The target is a toxin from Bacteroidota, possibly shown here as a single domain, and the binder is a nanobody. Residues are numbered sequentially along each chain.

Target sequence: MAKYRLSNTAKEDLIRIHHYGVQKFGLQQADEYFETFFEYFEVIARRPYSFEAVDFIKKGYRRFVCGSDSIYYKVNEQTVDIMAIVGQQDLKNKL

Starting nanobody: EVQLVESGGGLVQPGGSLRLSCAASGRTSRVIAMGWYRQAPGKGRELVAGIGVRRGTTGYADSVKGRFTISRDNAKNTLYLQMNSLRPEDTAVYYCAFRKITISDDDIEITIYWGQGTLVTVSS

Backbone model:
């Protein structure tokens, strides 16, 4: 059975996305969006090769697009490593 | 925190059916996933079926696809596994599991709560 792990970077990204969501949309909507990521992690872990390879961004990485954010991950034998979640928080950080 | 009680296991002939139930009580906020696992004698515990809380997305081990169906009843806080076309290799202790997250200032913790298990025996 395929498993997944969250990198420290991915955890920080999720926390930041949730904090932004609370401030902008309120706690209930932020919780719903945040928790939906974990359903996507299960989908990725079950079918790790079904989503776009993005070696042009970083070698060995794949991408799952969800809403305005993208989940970047690697496949390591029997485990999926969730490496980063990138999107709206990147635009906010640049602004 | 969360308490889980399984029921519905028993002895059944090959080709038969069983329905497992898992009643949950306690603090179920931030439960993000629920699932059924099984452990055959001398084997590791394996995921059989899972369901997400927010979107209801289901997933199944290849060995049970088309035969088992996971479902839930939010009003009764109960998780189900309908097992059809049972085979001797389905013989195991079946465990209900709830995955809950805790958010702190700088970390996310994922905790799995387990029931005590219900035995399913499939034999002639």
């Amino acid at each position: 059975m395929a498993k997944y792990r969250l990198s420290n970077t991915a955890k920080e990204d999720l926390i930041r996305i949730h904090h932004y969501g609370v401030q902008k949309f309120g706690l209930q909507q932020a919780d719903e969006y945040f928790e939906t990521f974990f359903e996507y992690f299960e989908v990725i872990a079950r079918r790790p090769y079904s989503f776009e390879a993005v070696d042009f961004i970083k070698k060995g990485y794949r991408r799952f697009v969800c809403g305005s954010d993208s989940i970047y991950y690697k496949v390591n034998e029997q485990t999926v490593d969730i490496m980063a979640i990138v999107g709206q928080q990147d635009l906010k950080n640049k602004l | 925190e969360v308490q889980l009680v399984e029921s519905g296991g028993g002895l059944v002939q090959p080709g038969g059916s069983l329905r497992l139930s898992c009643a949950a009580s306690g603090r179920t906020s931030r439960v993000i996933a629920m699932g059924w696992y099984r452990q055959a004698p001398g084997k590791g515990r394996e995921l059989v079926a899972g369901i997400g809380v927010r979107r209801g997305t289901t997933g199944y081990a290849d060995s049970v696809k088309g035969r088992f169906t996971i479902s839930r009843d939010n009003a009764k806080n109960t998780l189900y596994l309908q097992m059809n076309s049972l085979r001797p290799e389905d013989t195991a202790v079946y465990y209900c599991a709830f995955r809950k997250i805790t958010i702190s200032d700088d970390d996310i913790e994922i905790t799995i709560y387990w029931g005590q298990g219900t035995l399913v025996t499939v034999s002639s």

Every structure and every change in binding described here is computed; none has been measured.

## Arg55→Ser

What happens when Arg55, in the binder's CDR2, becomes a small, uncharged serine? In the starting design, Arg55 packs against the target's Thr36 and Glu39, hydrogen-bonds to Tyr40, and makes a backbone hydrogen bond to Glu39.

The substitution is predicted to weaken binding, so the starting design remains the working design. The model gives no reliable placement for Ser55. A likely reason is the loss of a long, positively charged side chain beside the acidic Glu39.

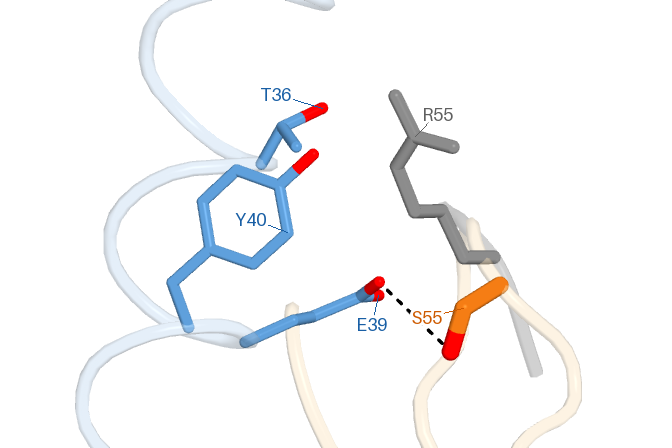
Close-up of Arg55→Ser, with the target's Thr36, Glu39 and Tyr40; the old side chain is gray, the new one orange and the target's residues blue. Only one of the repeated predictions is pictured each time, with dashes for its possible hydrogen bonds; the text counts only contacts that most of the models share.

## Arg55→Tyr

Can a large aromatic side chain do the work of Arg55? Tyrosine offers bulk and a polar hydroxyl, but not the positive charge that arginine holds near the target's Glu39.

Computed binding goes down again, and the working design is unchanged. Tyr55 has no dependable modelled position either, so its contacts can't be read. The result is consistent with charge mattering here more than size.

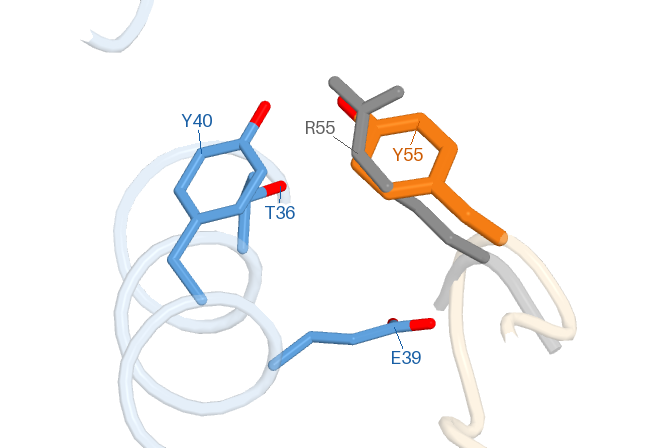
Close-up of Arg55→Tyr, with the target's Thr36, Glu39 and Tyr40.

## Arg54→Phe with Arg55→Leu

What if two neighboring CDR2 arginines both turn hydrophobic? Arg54 packs against the target's Glu32 and Glu35, forms a salt bridge with Glu35, and makes a backbone hydrogen bond to Glu39. Arg55 has the contacts already described.

The pair is predicted to weaken binding and is not kept. Neither new side chain is placed with confidence. Removing two positive charges from an acidic stretch of the target probably costs something, though the two substitutions can't be separated.

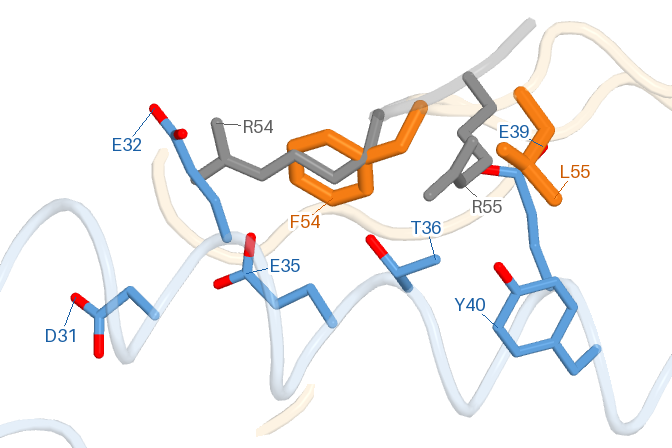
Close-up of Arg54→Phe and Arg55→Leu, with the target's Asp31, Glu32, Glu35, Thr36, Glu39 and Tyr40.

## Ile103→Leu with Ile110→Val

Do small reshapings of hydrophobic residues in CDR3 matter? Ile103 packs against the target's Phe34, and Ile110 against its Leu6. Both substitutions keep the side chains greasy.

This design is predicted to strengthen binding, and it becomes the working design. Leu103 now packs against His18 as well as Phe34, while Val110 only grazes Tyr4, Leu6 and Phe38. Elsewhere, the binder's Ile108 gains packing on Phe38. The wider reach of Leu103 may help, but the pair was tested together.

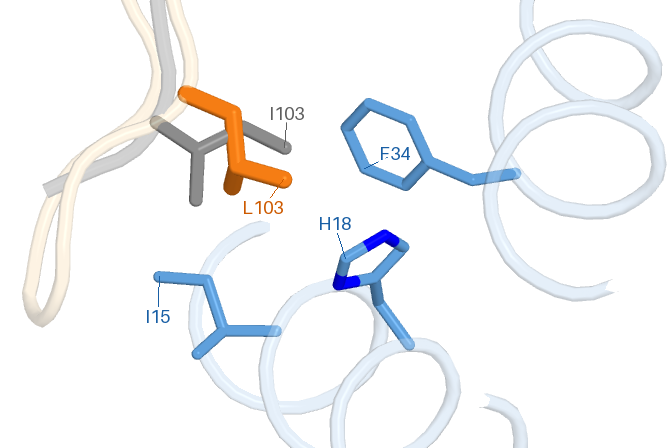
Close-up of Ile103→Leu, with the target's Ile15, His18 and Phe34.

## Leu103→Ser

How much depends on the new Leu103? Here it alone becomes serine, giving up a hydrophobic side chain that packs against the target's His18 and Phe34.

Computed binding goes down sharply, and Leu103 stays. Ser103 has no trustworthy modelled position. Serine is probably too small and too polar to replace leucine beside an aromatic ring.

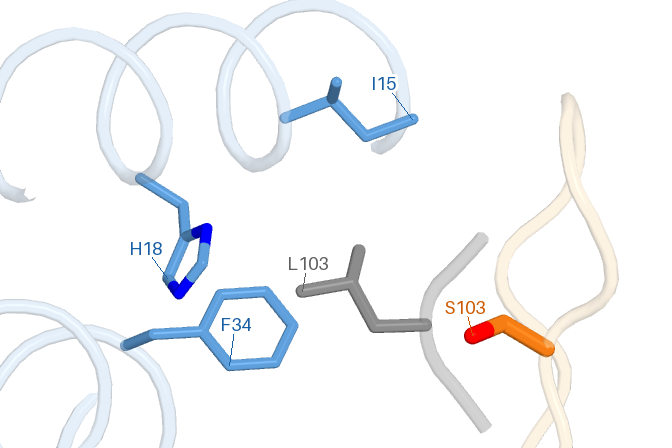
Close-up of Leu103→Ser, the variant laid onto the earlier design's pose, with the target's Ile15, His18 and Phe34.

## Asp105→His with Asp107→Thr

Does CDR3 need its acidic residues? Asp105 makes only slight contact with the target's Ile15, whereas Asp107 forms a salt bridge with Lys11.

The double substitution is predicted to weaken binding, and the working design stands. His105 touches Ile15 as lightly as before. Thr107 also only brushes Ile15, and the salt bridge is gone, as is the backbone hydrogen bond from the binder's Ile108 to Lys11. Losing the charge pair is a plausible cause, though not an isolated one.

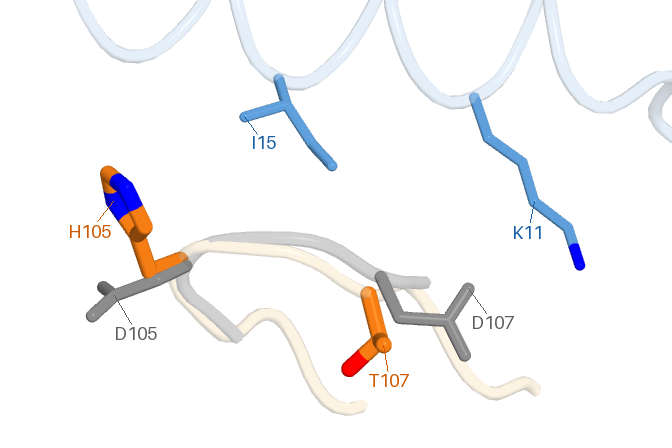
Close-up of Asp107→Thr and Asp105→His, with the target's Lys11 and Ile15.

## Thr57→Val

Is a polar side chain required at the end of CDR2? Thr57 packs against the target's Glu39 and hydrogen-bonds to it through both side chain and backbone. Valine has a similar size but no hydroxyl.

Computed binding hardly moves, and the substitution is not carried forward. Val57 has only marginal contact with Glu39, Val43 and Arg46. The lost hydrogen bonds apparently contribute little to the prediction.

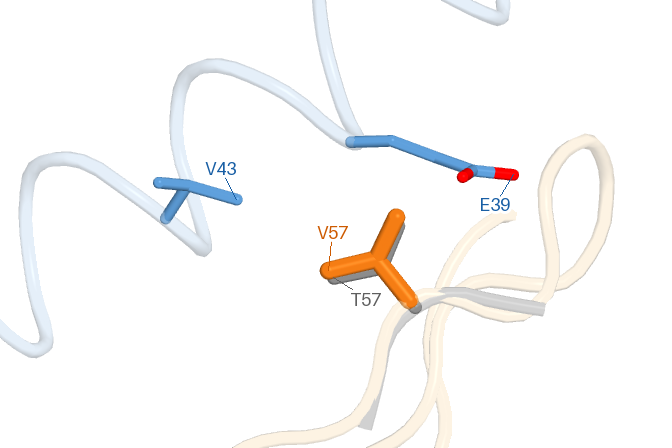
Close-up of Thr57→Val, with the target's Glu39 and Val43.

## Gly52→Leu with Arg55→Ser

Can serine at position 55 fare differently when a neighbor changes too? Gly52, also in CDR2, barely meets the target's Glu39. Arg55 packs against Thr36, Glu39 and Tyr40 and keeps its backbone hydrogen bond to Glu39.

This time the design is predicted to strengthen binding, and both substitutions enter the working design. Leu52 packs against Glu39 and Glu42, and Ser55 hydrogen-bonds to Glu39 through side chain and backbone. Since Ser55 alone lowered the prediction in the starting design, the added bulk of Leu52 may be what helps, but Leu52 was not tried by itself.

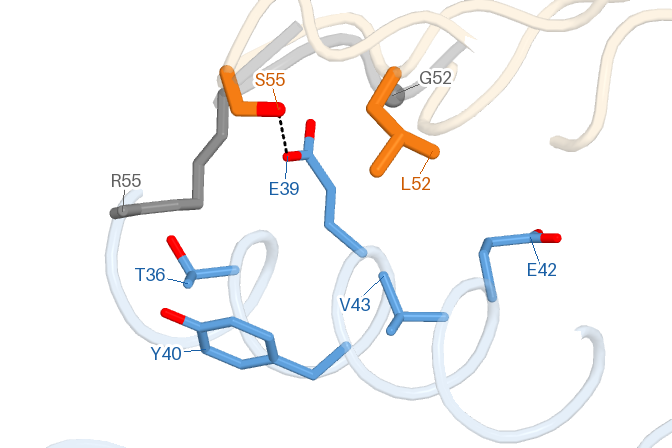
Close-up of Arg55→Ser and Gly52→Leu, with the target's Thr36, Glu39, Tyr40, Glu42 and Val43.

## Arg99→Lys

Does it matter which positive residue sits at position 99 of CDR3? Arg99 forms a salt bridge with the target's Glu42, packs against Met1, Tyr4 and Glu42, and hydrogen-bonds through its side chain to the backbone of Ala2.

Lysine is predicted to strengthen binding, and it joins the working design. Lys99 keeps the salt bridge, the hydrogen bond and the packing on Met1 and Glu42, but drops Tyr4. Retained charge explains why the swap is tolerated; the contacts don't show why it does better.

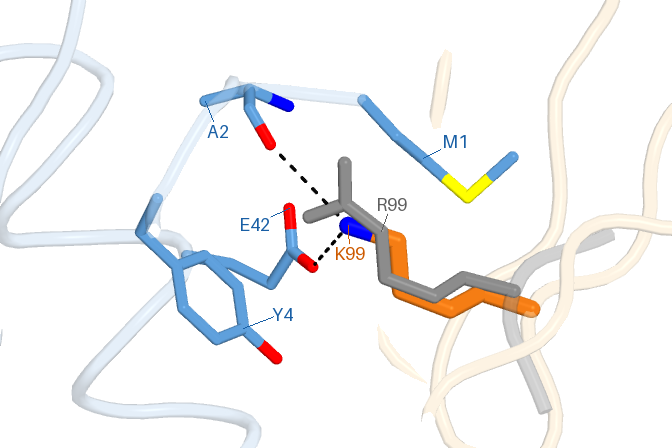
Close-up of Arg99→Lys, with the target's Met1, Ala2, Tyr4 and Glu42.

## Leu52→Asn with Arg54→Lys

What if CDR2 trades a hydrophobic residue for a polar one, and arginine for lysine? Leu52 packs against the target's Glu39 and Glu42. Arg54 now forms a salt bridge with Glu32, hydrogen-bonds to Thr36, packs against Glu32, Glu35 and Glu39, and makes a backbone hydrogen bond to Glu39.

Computed binding falls a long way, so neither change is kept. Asn52 loses Glu42, and Lys54 loses the salt bridge along with its packing on Glu32 and Glu35. Reduced packing and a lost charge pair could both contribute.

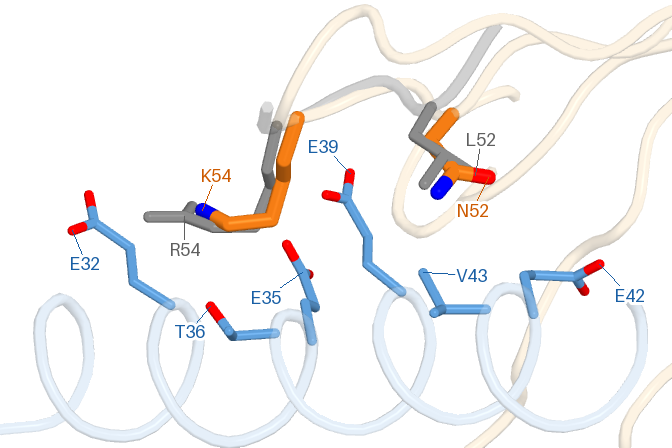
Close-up of Arg54→Lys and Leu52→Asn, with the target's Glu32, Glu35, Thr36, Glu39, Glu42 and Val43.

## Ala33→Val with Arg54→Lys

How does Lys54 do when Leu52 is left in place? Here it is paired with a slightly larger residue in CDR1: Ala33, which packs against the target's Met1, becomes valine.

The prediction stays about level, and the working design is retained. Val33 packs against Glu42 instead of Met1. Lys54 still packs against Glu35 and Glu39, without the salt bridge to Glu32. This hints that Asn52 caused much of the previous drop, unless Val33 is compensating for Lys54.

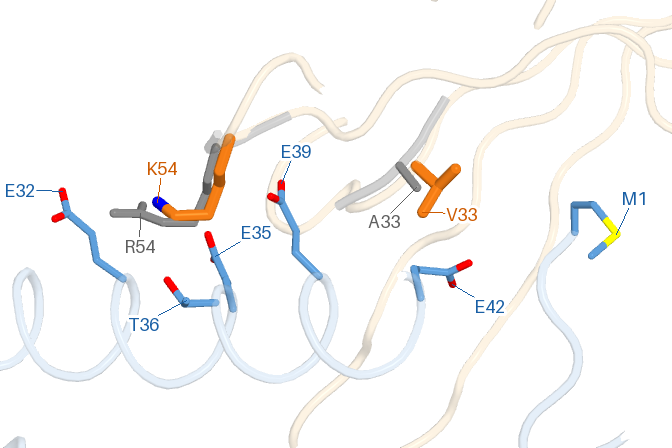
Close-up of Arg54→Lys and Ala33→Val, with the target's Met1, Glu32, Glu35, Thr36, Glu39 and Glu42.

## Arg30→Ile with Ser104→Thr

Can CDR1 give up its charge at position 30? Arg30 forms a salt bridge with the target's Asp31 and packs against Glu35. Ser104, in CDR3, only skims Ile15.

The pair is predicted to weaken binding severely, and it is dropped. Ile30 has just a faint contact with Glu35, and Thr104 has no lasting contact with the target. Loss of the positive charge facing acidic residues is the likelier cause, since Ser104 had little to lose.

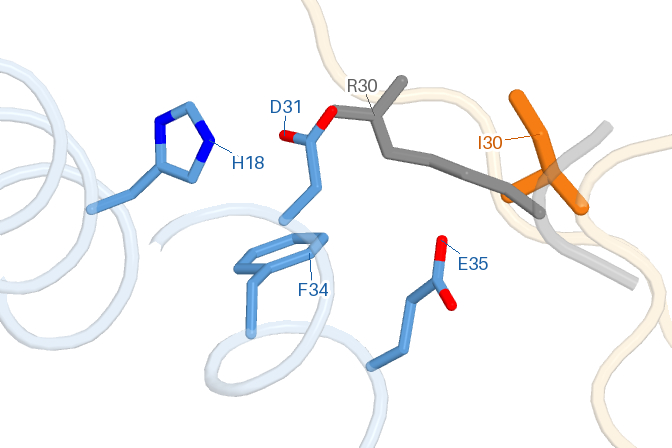
Close-up of Arg30→Ile, with the target's His18, Asp31, Phe34 and Glu35.

## Ile32→Leu with Leu52→Thr

Are the hydrophobic residues of CDR1 and CDR2 interchangeable with near relatives? Ile32 packs against the target's Glu35, Phe38 and Glu42; Leu52 packs against Glu39 and Glu42. One becomes leucine, the other the smaller, more polar threonine.

Computed binding drops heavily, leaving the working design as it was. Neither new residue is modelled with confidence. Weaker hydrophobic packing at position 52 may play a part, but the two effects are entangled.

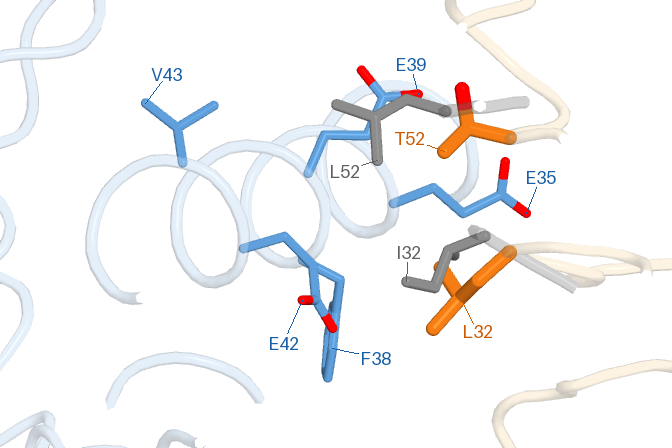
Close-up of Ile32→Leu and Leu52→Thr, with the target's Glu35, Phe38, Glu39, Glu42 and Val43.

## Ile108→Glu

What does a negative charge do at position 108 of CDR3? Ile108 packs against the target's Lys11, Leu14, Ile15, Phe34 and Phe38, and its backbone hydrogen-bonds to Lys11.

This single substitution is predicted to weaken binding drastically, and Ile108 remains. Glu108 keeps no stable contact with the target, and the side-chain hydrogen bond from the binder's Lys99 to the backbone of Ala2 also disappears. A charged side chain is probably a poor match for such a hydrophobic surface.

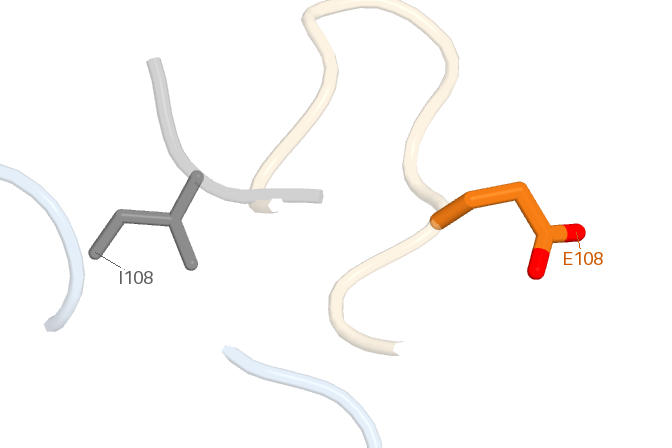
Close-up of Ile108→Glu, the old binder laid onto the new pose; no target residue is close enough to be drawn.

## Ile32→Leu with Ile108→Leu

If position 108 must be hydrophobic, will leucine do? Both Ile32 and Ile108 become leucine here, keeping their size and greasiness while changing shape.

The design is predicted to bind far more weakly, and it is set aside. Leu32 keeps only Phe38, losing Glu35 and Glu42. Leu108 still packs against Leu14, Ile15, Phe34 and Phe38 but gives up Lys11, and the binder's Asp107 loses its salt bridge to that same lysine. Side-chain shape seems to matter, at one position or both.

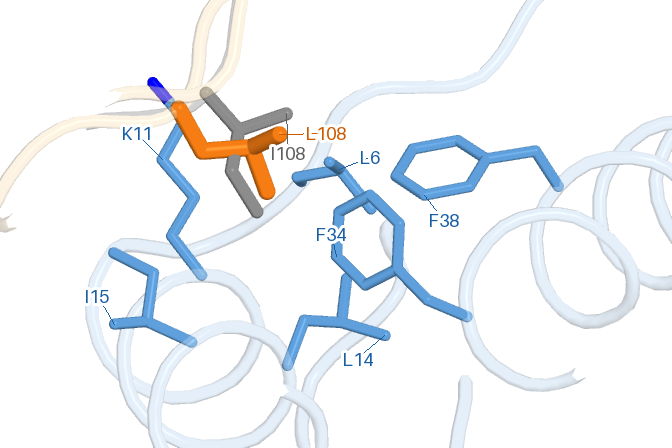
Close-up of Ile108→Leu, with the target's Leu6, Lys11, Leu14, Ile15, Phe34 and Phe38.

## Ile32→Thr with Leu52→Val

What if position 52 stays hydrophobic while position 32 turns more polar? Ile32 packs against the target's Glu35, Phe38 and Glu42, and Leu52 against Glu39 and Glu42.

Computed binding again goes down by a large margin, and the working design holds. Val52 keeps both of its partners, but Thr32 retains only Phe38. Backbone hydrogen bonds to Glu39 from the binder's Val53 and Arg54 vanish too. The smaller hydrophobic surface of Thr32 is a reasonable suspect, not a proven one.

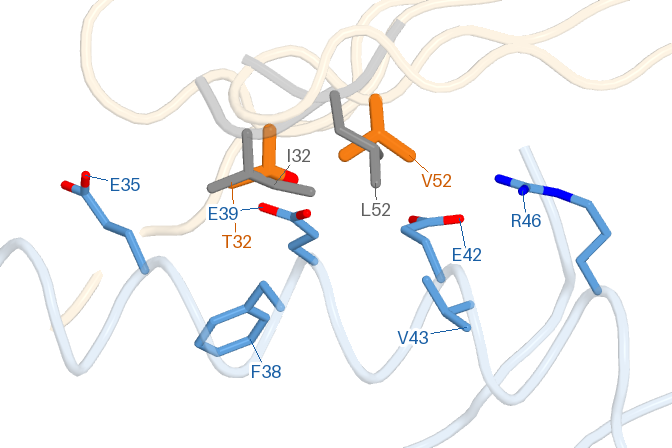
Close-up of Leu52→Val and Ile32→Thr, with the target's Glu35, Phe38, Glu39, Glu42, Val43 and Arg46.

## Leu52→Met with Lys99→Ile

Can position 99 do without a charge? Lys99 forms a salt bridge with the target's Glu42, packs against Met1 and Glu42, and hydrogen-bonds to the backbone of Ala2. Leu52, packed on Glu39 and Glu42, becomes methionine alongside it.

The pair is predicted to weaken binding greatly and is rejected. Met52 keeps the contacts of Leu52, while Ile99 keeps only Met1. The missing charge is therefore the likelier cause, although Met52 can't be cleared.

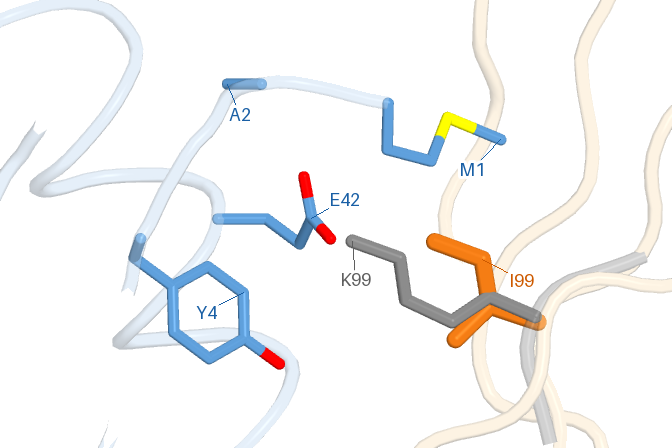
Close-up of Lys99→Ile, with the target's Met1, Ala2, Tyr4 and Glu42.

## The final design

Which design leads at the end? It is the one carrying Gly52→Leu, Arg55→Ser, Arg99→Lys, Ile103→Leu and Ile110→Val. It is predicted to bind much more strongly than the starting design, with moderate confidence in its modelled interface.

Final nanobody: EVQLVESGGGLVQPGGSLRLSCAASGRTSRVIAMGWYRQAPGKGRELVAGILVRSGTTGYADSVKGRFTISRDNAKNTLYLQMNSLRPEDTAVYYCAFKKITLSDDDIEVTIYWGQGTLVTVSS

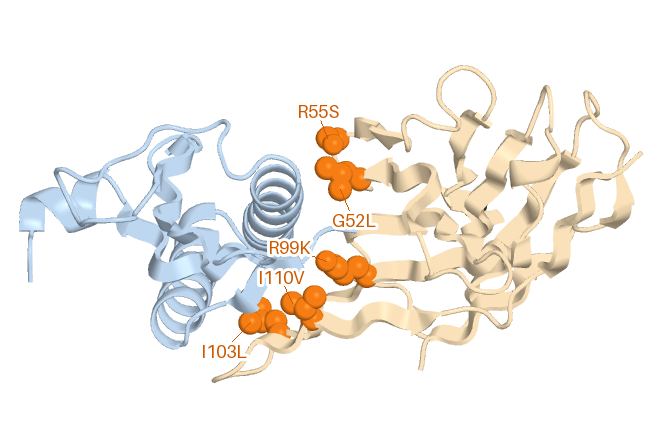
The whole final complex, target pale blue and binder pale orange, with the side chains that differ from the start as orange spheres.

## What does this target want from a binder?

The predictions favor a hydrophobic center framed by matched charges. In CDR3, Ile108 lies against the target's Lys11, Leu14, Ile15, Phe34 and Phe38, and glutamate there is strongly disfavored. Leu103 should stay hydrophobic beside His18 and Phe34, since serine alone costs a great deal. Ile101 packs on Phe34 and Phe38 but was never varied.

In CDR1, isoleucine is the best residue seen at position 32; leucine and threonine both appear in much weaker designs, always with a second substitution. In CDR2, leucine at position 52 belongs to the best design, while asparagine, threonine, valine and methionine all appear in poor pairs, so its exact share is unsettled.

Around this center, the target's acidic residues favor positive partners: Arg30 near Asp31, and Lys99 near Glu42, where lysine is predicted to do better than arginine. Arg54 suits Glu32, though lysine may be tolerated. Asp107 offers the opposite charge to Lys11. Losses at positions 30 and 107 come only from paired substitutions.

Position 55 depends on its surroundings: serine lowers the prediction in the starting design but is part of a gain alongside Leu52. Position 57 accepts valine with little change. What the predictions advise against is placing a negative charge in the hydrophobic center, shrinking Leu103, or stripping positive charge from the side facing the acidic residues.